# A nanobody against a bacterial VapC toxin

The binder covers a largely helical face of a VapC family toxin, from a bacterial type II toxin-antitoxin system. Leucine, isoleucine and valine side chains lie there among serines and charged residues, with loops and a short stretch of strand at the margins. Every statement about binding here rests on computed structures and outcomes, with no experiment behind it.

Target sequence: MVPLVLDASAAINIVLRSDRAGWLSSKLESSATVSVPDLFCPEVANTLWKYVRSGLLSREDALERYETAVRLADHFFSTEELTVEALAEGIQHSHAIYDLTYAVLARRTGSSVLTADRSFARLLEKMNVPVLLAP

Starting nanobody: EVQLVESGGGLVQPGGSLRLSCAASGFTISGYTMAWFRQAPGKEREFVAESNTGGSARYGASVVGRFTMSRDDSKNTVYLQMNSLRAEDTAVYYCAAGREVRGVLLWFYWGQGTLVTVSS

Backbone model:
């Protein structure tokens, strides 16, 4: 069983029940532990808020899906403690700092990153961080 | 290849009945919570009914008392008996298979759906 870092894109696909949700769910089920930086919470919340604003999700369901997404993680790590290293990597790779916090956490915990984001998966490969990318 | 294939949808008058079936292939339903969801145009999928691995059933508030879900693990099939149908039951009905992961029921497989239209 492999420890995972759960990317917000993967969590969103799971709780919104996209066609990739089943594959992602099976990877979570077979994992040892699931870790996230605490930035995960507002990132998921912001995405769900956009769905409510566009009329695609009710207010009540957004709150319920948020609670579900948070329960997918076993451990929450301080984003503050990851940020200096994430900044250094972000400068080197010209990539968003939010994504780098997940990459740094995965490296520190010996985890693979579970993601639905192909661009982020390419960054992870360049950094030699194991990645599980939704098909 | 995993598949869930729904059938039995159609046009029915208010007060009428329909029975939906969902045949599973590529996996056995005995290890899964099986469920029905429905989706009306412009809305998210709404929970309708589930049958857990122990055979207990649970229903959404809008259908309780009118709909009955059953499962036949030997035929790898689940059913939804829909009685006293109303216009608001008009939707595409989806079969789903799920398991608990970290205490949360997650849905691993979905069917393509079958359309139920309730109108005079």

Numbering runs sequentially along each chain and follows no antibody scheme. Each round alters the incumbent, the best design so far, and is compared with it. Swaps are always in the binder.

## The CDR3 loop

Round 1 combines Arg99His, Glu100Arg and Arg102Trp. Arg99 forms a salt bridge with the target's Glu29, which Glu100 only grazes. Arg102 hydrogen-bonds to the target's Ser31 and Leu28 backbone, rests against Val34 and Leu72, and pairs with Asp74. Predicted affinity is far lower, and no reliable binding geometry emerges. Removing two salt bridges is a plausible cause, though the swaps cannot be judged separately.

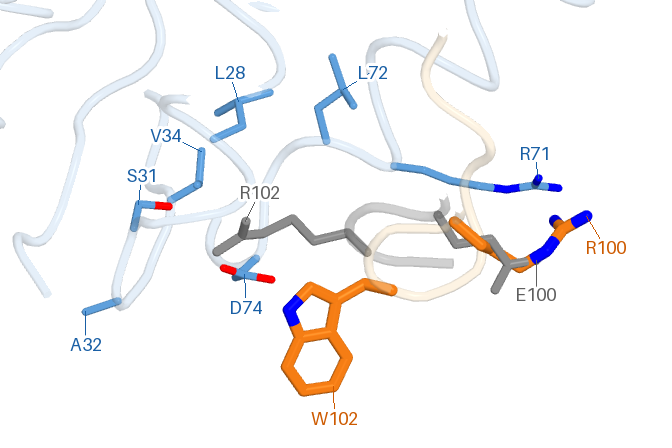
Arg102Trp and Glu100Arg laid onto the earlier pose near the target's Leu28, Val34 and Asp74, with old side chains gray, new ones orange and target residues blue. These views use one predicted model apiece and draw its polar contacts as dashes; the text goes by what most predictions agree on, which may be fewer bonds.

Round 2 tries Leu106Phe, where the leucine sits against the target's Ile14, Ser25 and Leu72. The swap is predicted to be tolerated, with no clear gain, and the incumbent stays. However, the binder adopts a different pose, with Phe106 against the target's Thr47 and Lys50, so this is no evidence that a ring fits the original site.

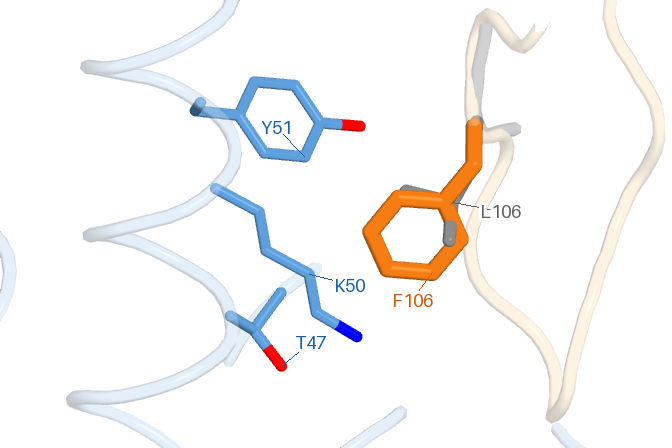
Leu106Phe, with the old binder laid onto the new pose, beside the target's Thr47, Lys50 and Tyr51.

Round 3 makes Arg99Lys, Glu100Gln and Leu106Met, altering the salt bridge to the target's Glu29, its lightly touching neighbour, and the contact with Ile14, Ser25 and Leu72. The variant is predicted to bind worse, and its placement is uncertain. These swaps are conservative, so side-chain shape may matter as well as charge and hydrophobicity.

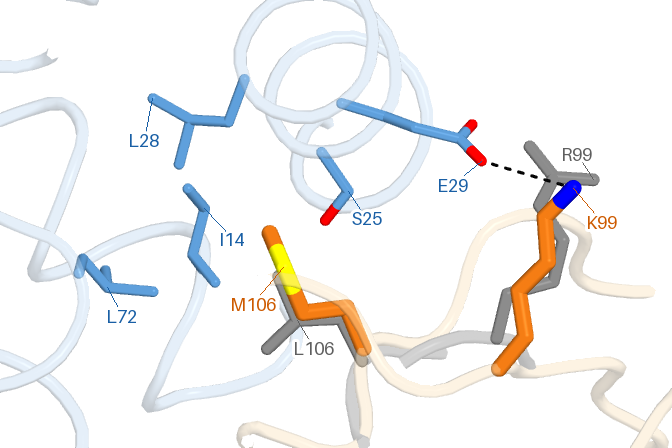
Leu106Met and Arg99Lys near the target's Ile14, Ser25, Glu29 and Leu72.

Round 4 brings together Val101Lys, Arg102Met and Phe108Thr. Val101 lies against the target's Leu28 and Glu29, Arg102 reaches Asp74, and Phe108 covers Ser25, Ser26 and Glu29. The modelled interface deteriorates sharply, leaving no dependable pose. A salt bridge and two nonpolar side chains go at once, and any of them could be responsible.

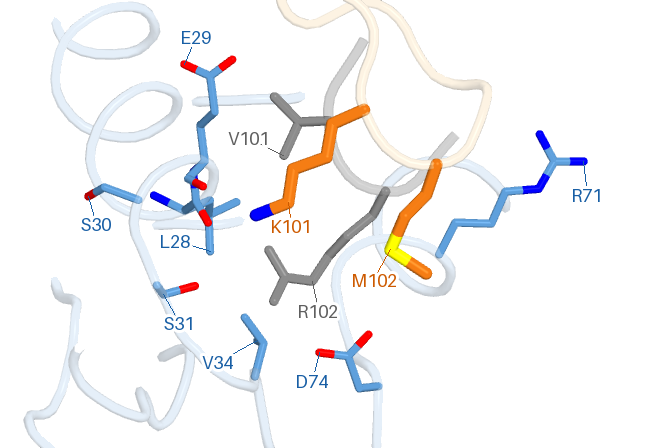
Arg102Met and Val101Lys laid onto the earlier pose, near the target's Leu28, Glu29, Val34 and Asp74.

## The loop tip, beside the target's Leu28 and Asp74

Round 5 tests Arg102Gln alone, at the residue that links the target's Leu28, Ser31, Val34, Leu72 and Asp74. It is predicted to be severely damaging, and the binder finds no convincing position. Glutamine can still donate hydrogen bonds, but it is shorter and neutral, which suggests that the site needs arginine's reach, its charge, or both.

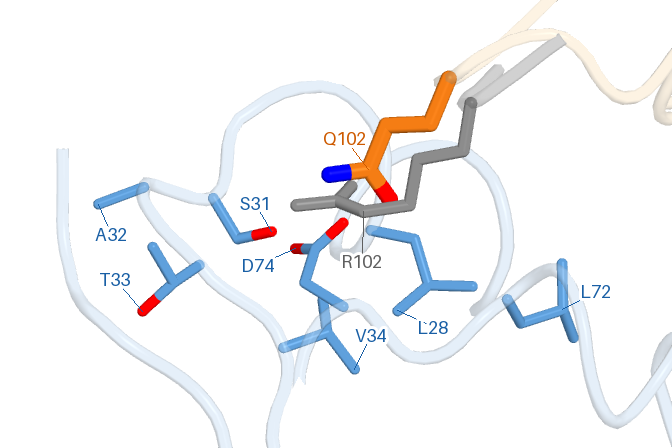
Arg102Gln laid onto the earlier pose, among the target's Leu28, Ser31, Val34, Leu72 and Asp74.

Round 6, Arg102Gly, removes the same side chain from between the target's Val34, Leu72 and Asp74. Predicted affinity is much lower, again without a settled pose. Glycine offers neither a charge nor a stem for packing, so arginine probably serves as an anchor here.

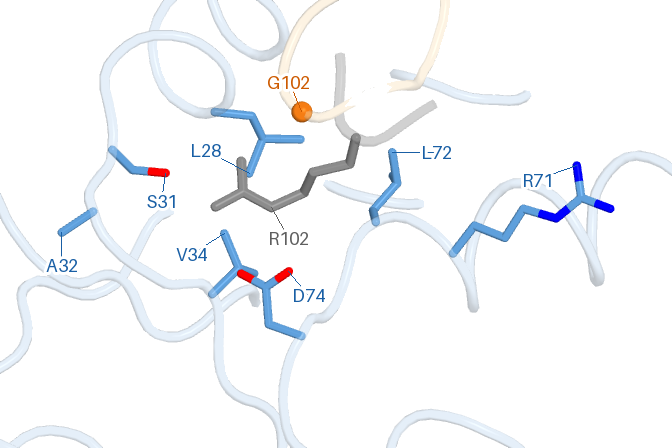
Arg102Gly laid onto the earlier pose, with the target's Leu28, Val34, Leu72 and Asp74.

Round 7 makes Val101Gly, taking away the side chain that meets the target's Leu28 and Glu29. Predicted binding is essentially unchanged, and the incumbent is kept. Gly101 only brushes Glu29, and the binder's Leu106 loses touch with the target's Ile14 and Leu72. The contacts do not explain why this costs so little.

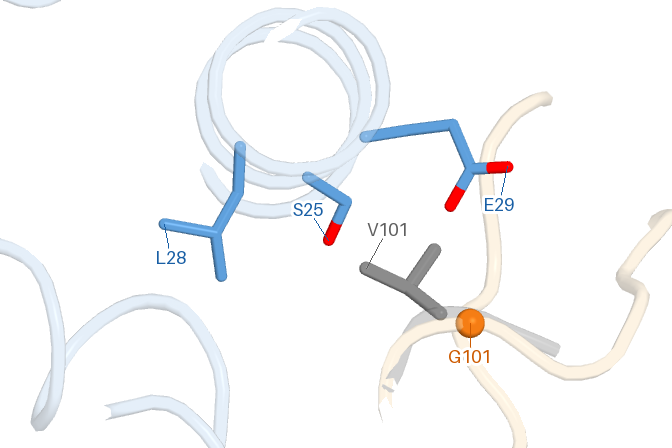
Val101Gly beside the target's Ser25, Leu28 and Glu29.

## Position 108 and the target's Ser25 helix

In round 8, Phe108Tyr adds a hydroxyl to the ring lying over the target's Ser25, Ser26 and Glu29. This is predicted to impair binding heavily, and no trustworthy pose results. The hydroxyl may be hard to accommodate against the helix, or costly to strip of water.

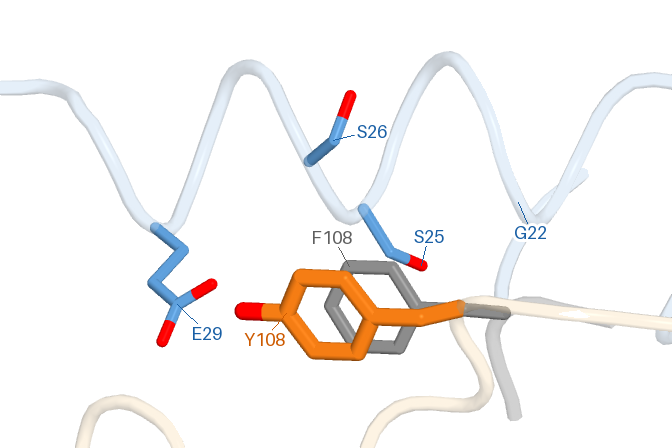
Phe108Tyr near the target's Gly22, Ser25, Ser26 and Glu29.

Round 9 tries Phe108Leu at the same contact with the target's Ser25, Ser26 and Glu29. The modelled interface improves, and this variant becomes the incumbent. Leu108 stays against Ser25 and Glu29 and makes a backbone hydrogen bond to Ser26, while the binder's Arg102 gains one to the target's Ala32 backbone. The binder's Leu106 leaves the target's Ile14, and framework Glu44 loses both a salt bridge to the target's Arg65 and an unfavorable approach to Asp61. The gain may reflect a resettling of this particular loop more than a general preference for leucine.

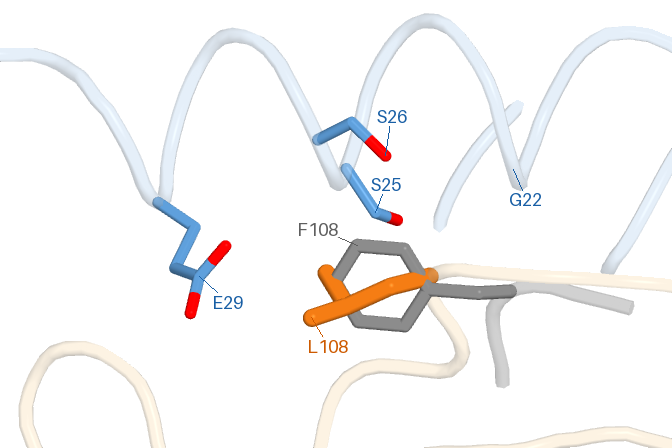
Phe108Leu near the target's Gly22, Ser25, Ser26 and Glu29.

## The flanks of CDR3 and the target's Arg17

Round 10 combines Gly98Leu, Val104Ile and Trp107Ile. Gly98 has no persistent target contact, Val104 lies against the target's Thr68 and Arg71, and Trp107 skims Arg17, Ala21, Gly22 and Ser25. The set is predicted to be advantageous, and all three swaps are carried forward. Ile104 also reaches the target's Leu72, and Ile107 rests on Arg17 with a backbone hydrogen bond to Ser25, while Leu98 makes no lasting contact. The binder's Leu106 regains the target's Ile14, although Arg102 loses its bonds to the Leu28 and Ala32 backbones. The loop may sit more snugly, but no single swap can be credited.

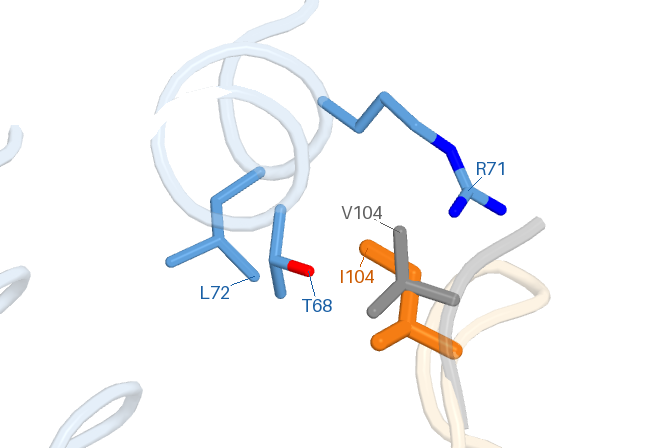
Val104Ile beside the target's Thr68, Arg71 and Leu72.

Round 11 makes Leu98Ala, at a residue with no stable hold on the target. The variant is predicted to bind worse, so leucine stays. Ala98 has no regular contact either, and the binder's Leu108 even gains the target's Ser25. Contacts cannot account for the loss; the larger side chain may support the loop from within.

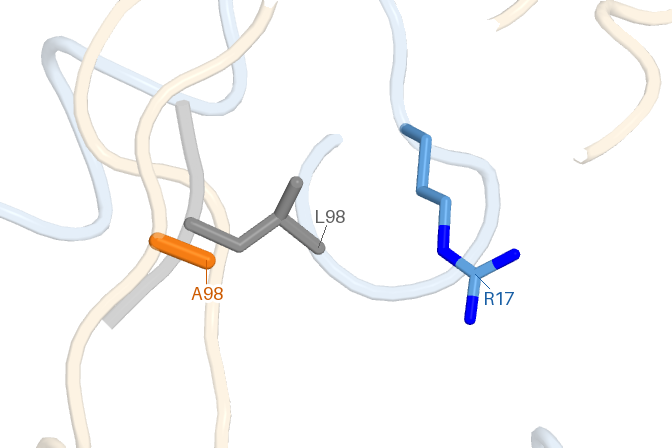
Leu98Ala, with the target's Arg17.

Round 12 joins Asn52Asp in CDR2 with Ile104Val and Ile107Val. Asn52 makes no consistent target contact, Ile104 meets the target's Thr68, Arg71 and Leu72, and Ile107 meets Arg17 and Ser25. These swaps are predicted to be tolerated, without displacing the incumbent. Asp52 stays clear of the target, Val104 gives up only Leu72, and Val107 keeps both contacts. Either branched side chain seems adequate at 104 and 107, although opposing effects could be cancelling.

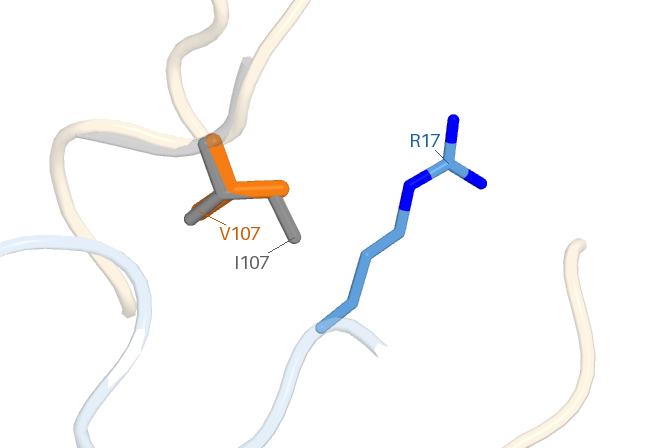
Ile107Val beside the target's Arg17.

## Positions 106 and 108, either side of the target's Ser25

Round 13 introduces Leu106Trp, where leucine now contacts the target's Ile14 and Ser25. Predicted affinity falls steeply, and the complex has no well-defined arrangement. The indole is probably too bulky for this site, consistent with the change of pose seen with phenylalanine.

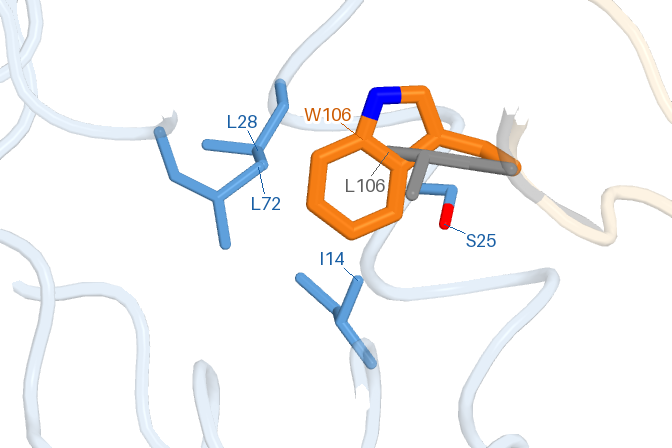
Leu106Trp laid onto the earlier pose, near the target's Ile14, Ser25, Leu28 and Leu72.

Round 14 makes Leu108Phe, restoring the starting residue where leucine now packs only against the target's Ser26. The swap is predicted to improve binding and gives a new incumbent. Phe108 spans the target's Ser25, Ser26 and Glu29, while the binder's Trp110 loses contact with the target's Asp19. This reverses the preference of round 9, so the better side chain apparently depends on the rest of the loop, since changed at 98, 104 and 107.

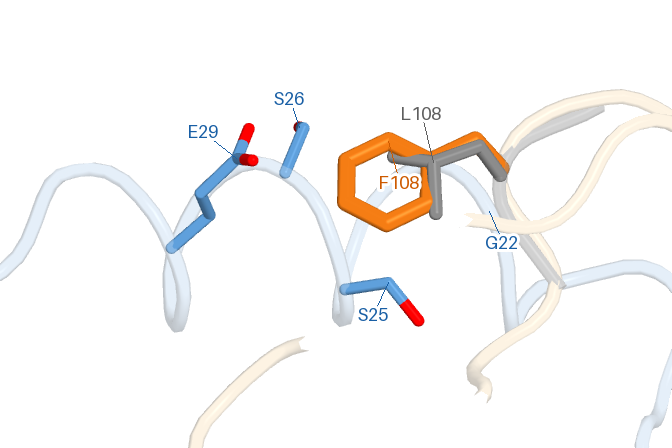
Leu108Phe near the target's Gly22, Ser25, Ser26 and Glu29.

Round 15 applies Phe108Tyr in this background, where the ring again covers the target's Ser25, Ser26 and Glu29. The modelled interface deteriorates, and phenylalanine is retained. Tyr108 keeps those contacts and adds a hydrogen bond to Glu29, but the binder's Leu106 loses the target's Leu72. The new bond may not repay the cost of desolvating the hydroxyl and disturbing nearby packing.

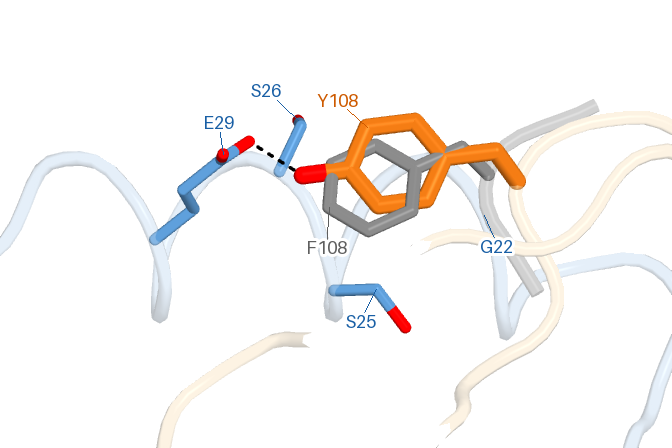
Phe108Tyr beside the target's Gly22, Ser25, Ser26 and Glu29.

## The whole interface

The best design is the incumbent from round 14, which differs from the start by Gly98Leu, Val104Ile and Trp107Ile. It is predicted to bind far better than the starting nanobody, with a confidently modelled interface.

Final nanobody: EVQLVESGGGLVQPGGSLRLSCAASGFTISGYTMAWFRQAPGKEREFVAESNTGGSARYGASVVGRFTMSRDDSKNTVYLQMNSLRAEDTAVYYCAALREVRGILLIFYWGQGTLVTVSS

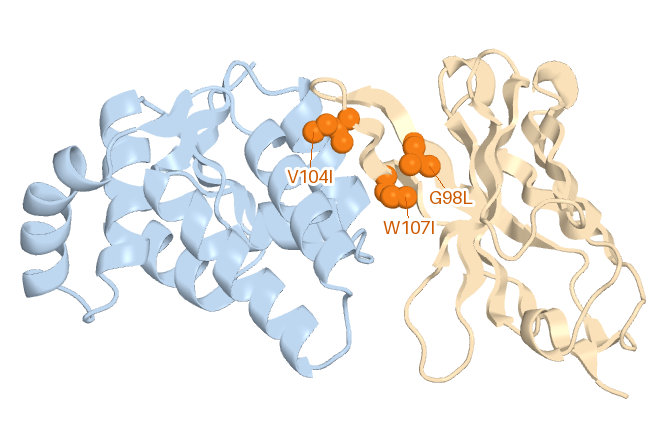
The final complex, with the target pale blue, the binder pale orange and side chains that differ from the start as orange spheres.

The predictions favor a mostly nonpolar CDR3 held by positive charges. Arg102 has the strongest support, lying along the target's Val34 and Leu72 and pairing with Asp74. Arg99 pairs with the target's Glu29, though it is never swapped alone. From the framework, Arg45 pairs with the target's Asp19, and Phe37 and Trp110 rest against Arg17.

Among the binder's nonpolar positions, 106 suits leucine against the target's Ile14, Ser25 and Leu72. Isoleucine or valine appears to serve at 104, beside the target's Thr68 and Arg71, and at 107, beside Arg17. Position 108 wants a hydrophobic cover for the target's Ser25, Ser26 and Glu29, with phenylalanine preferred in the final loop. Position 98 favors leucine over alanine despite having no sustained contact, whereas 101 accepts glycine in the starting loop.

The predictions argue against replacing Arg102, against aromatic bulk at 106, and against tyrosine at 108, even when it adds a hydrogen bond.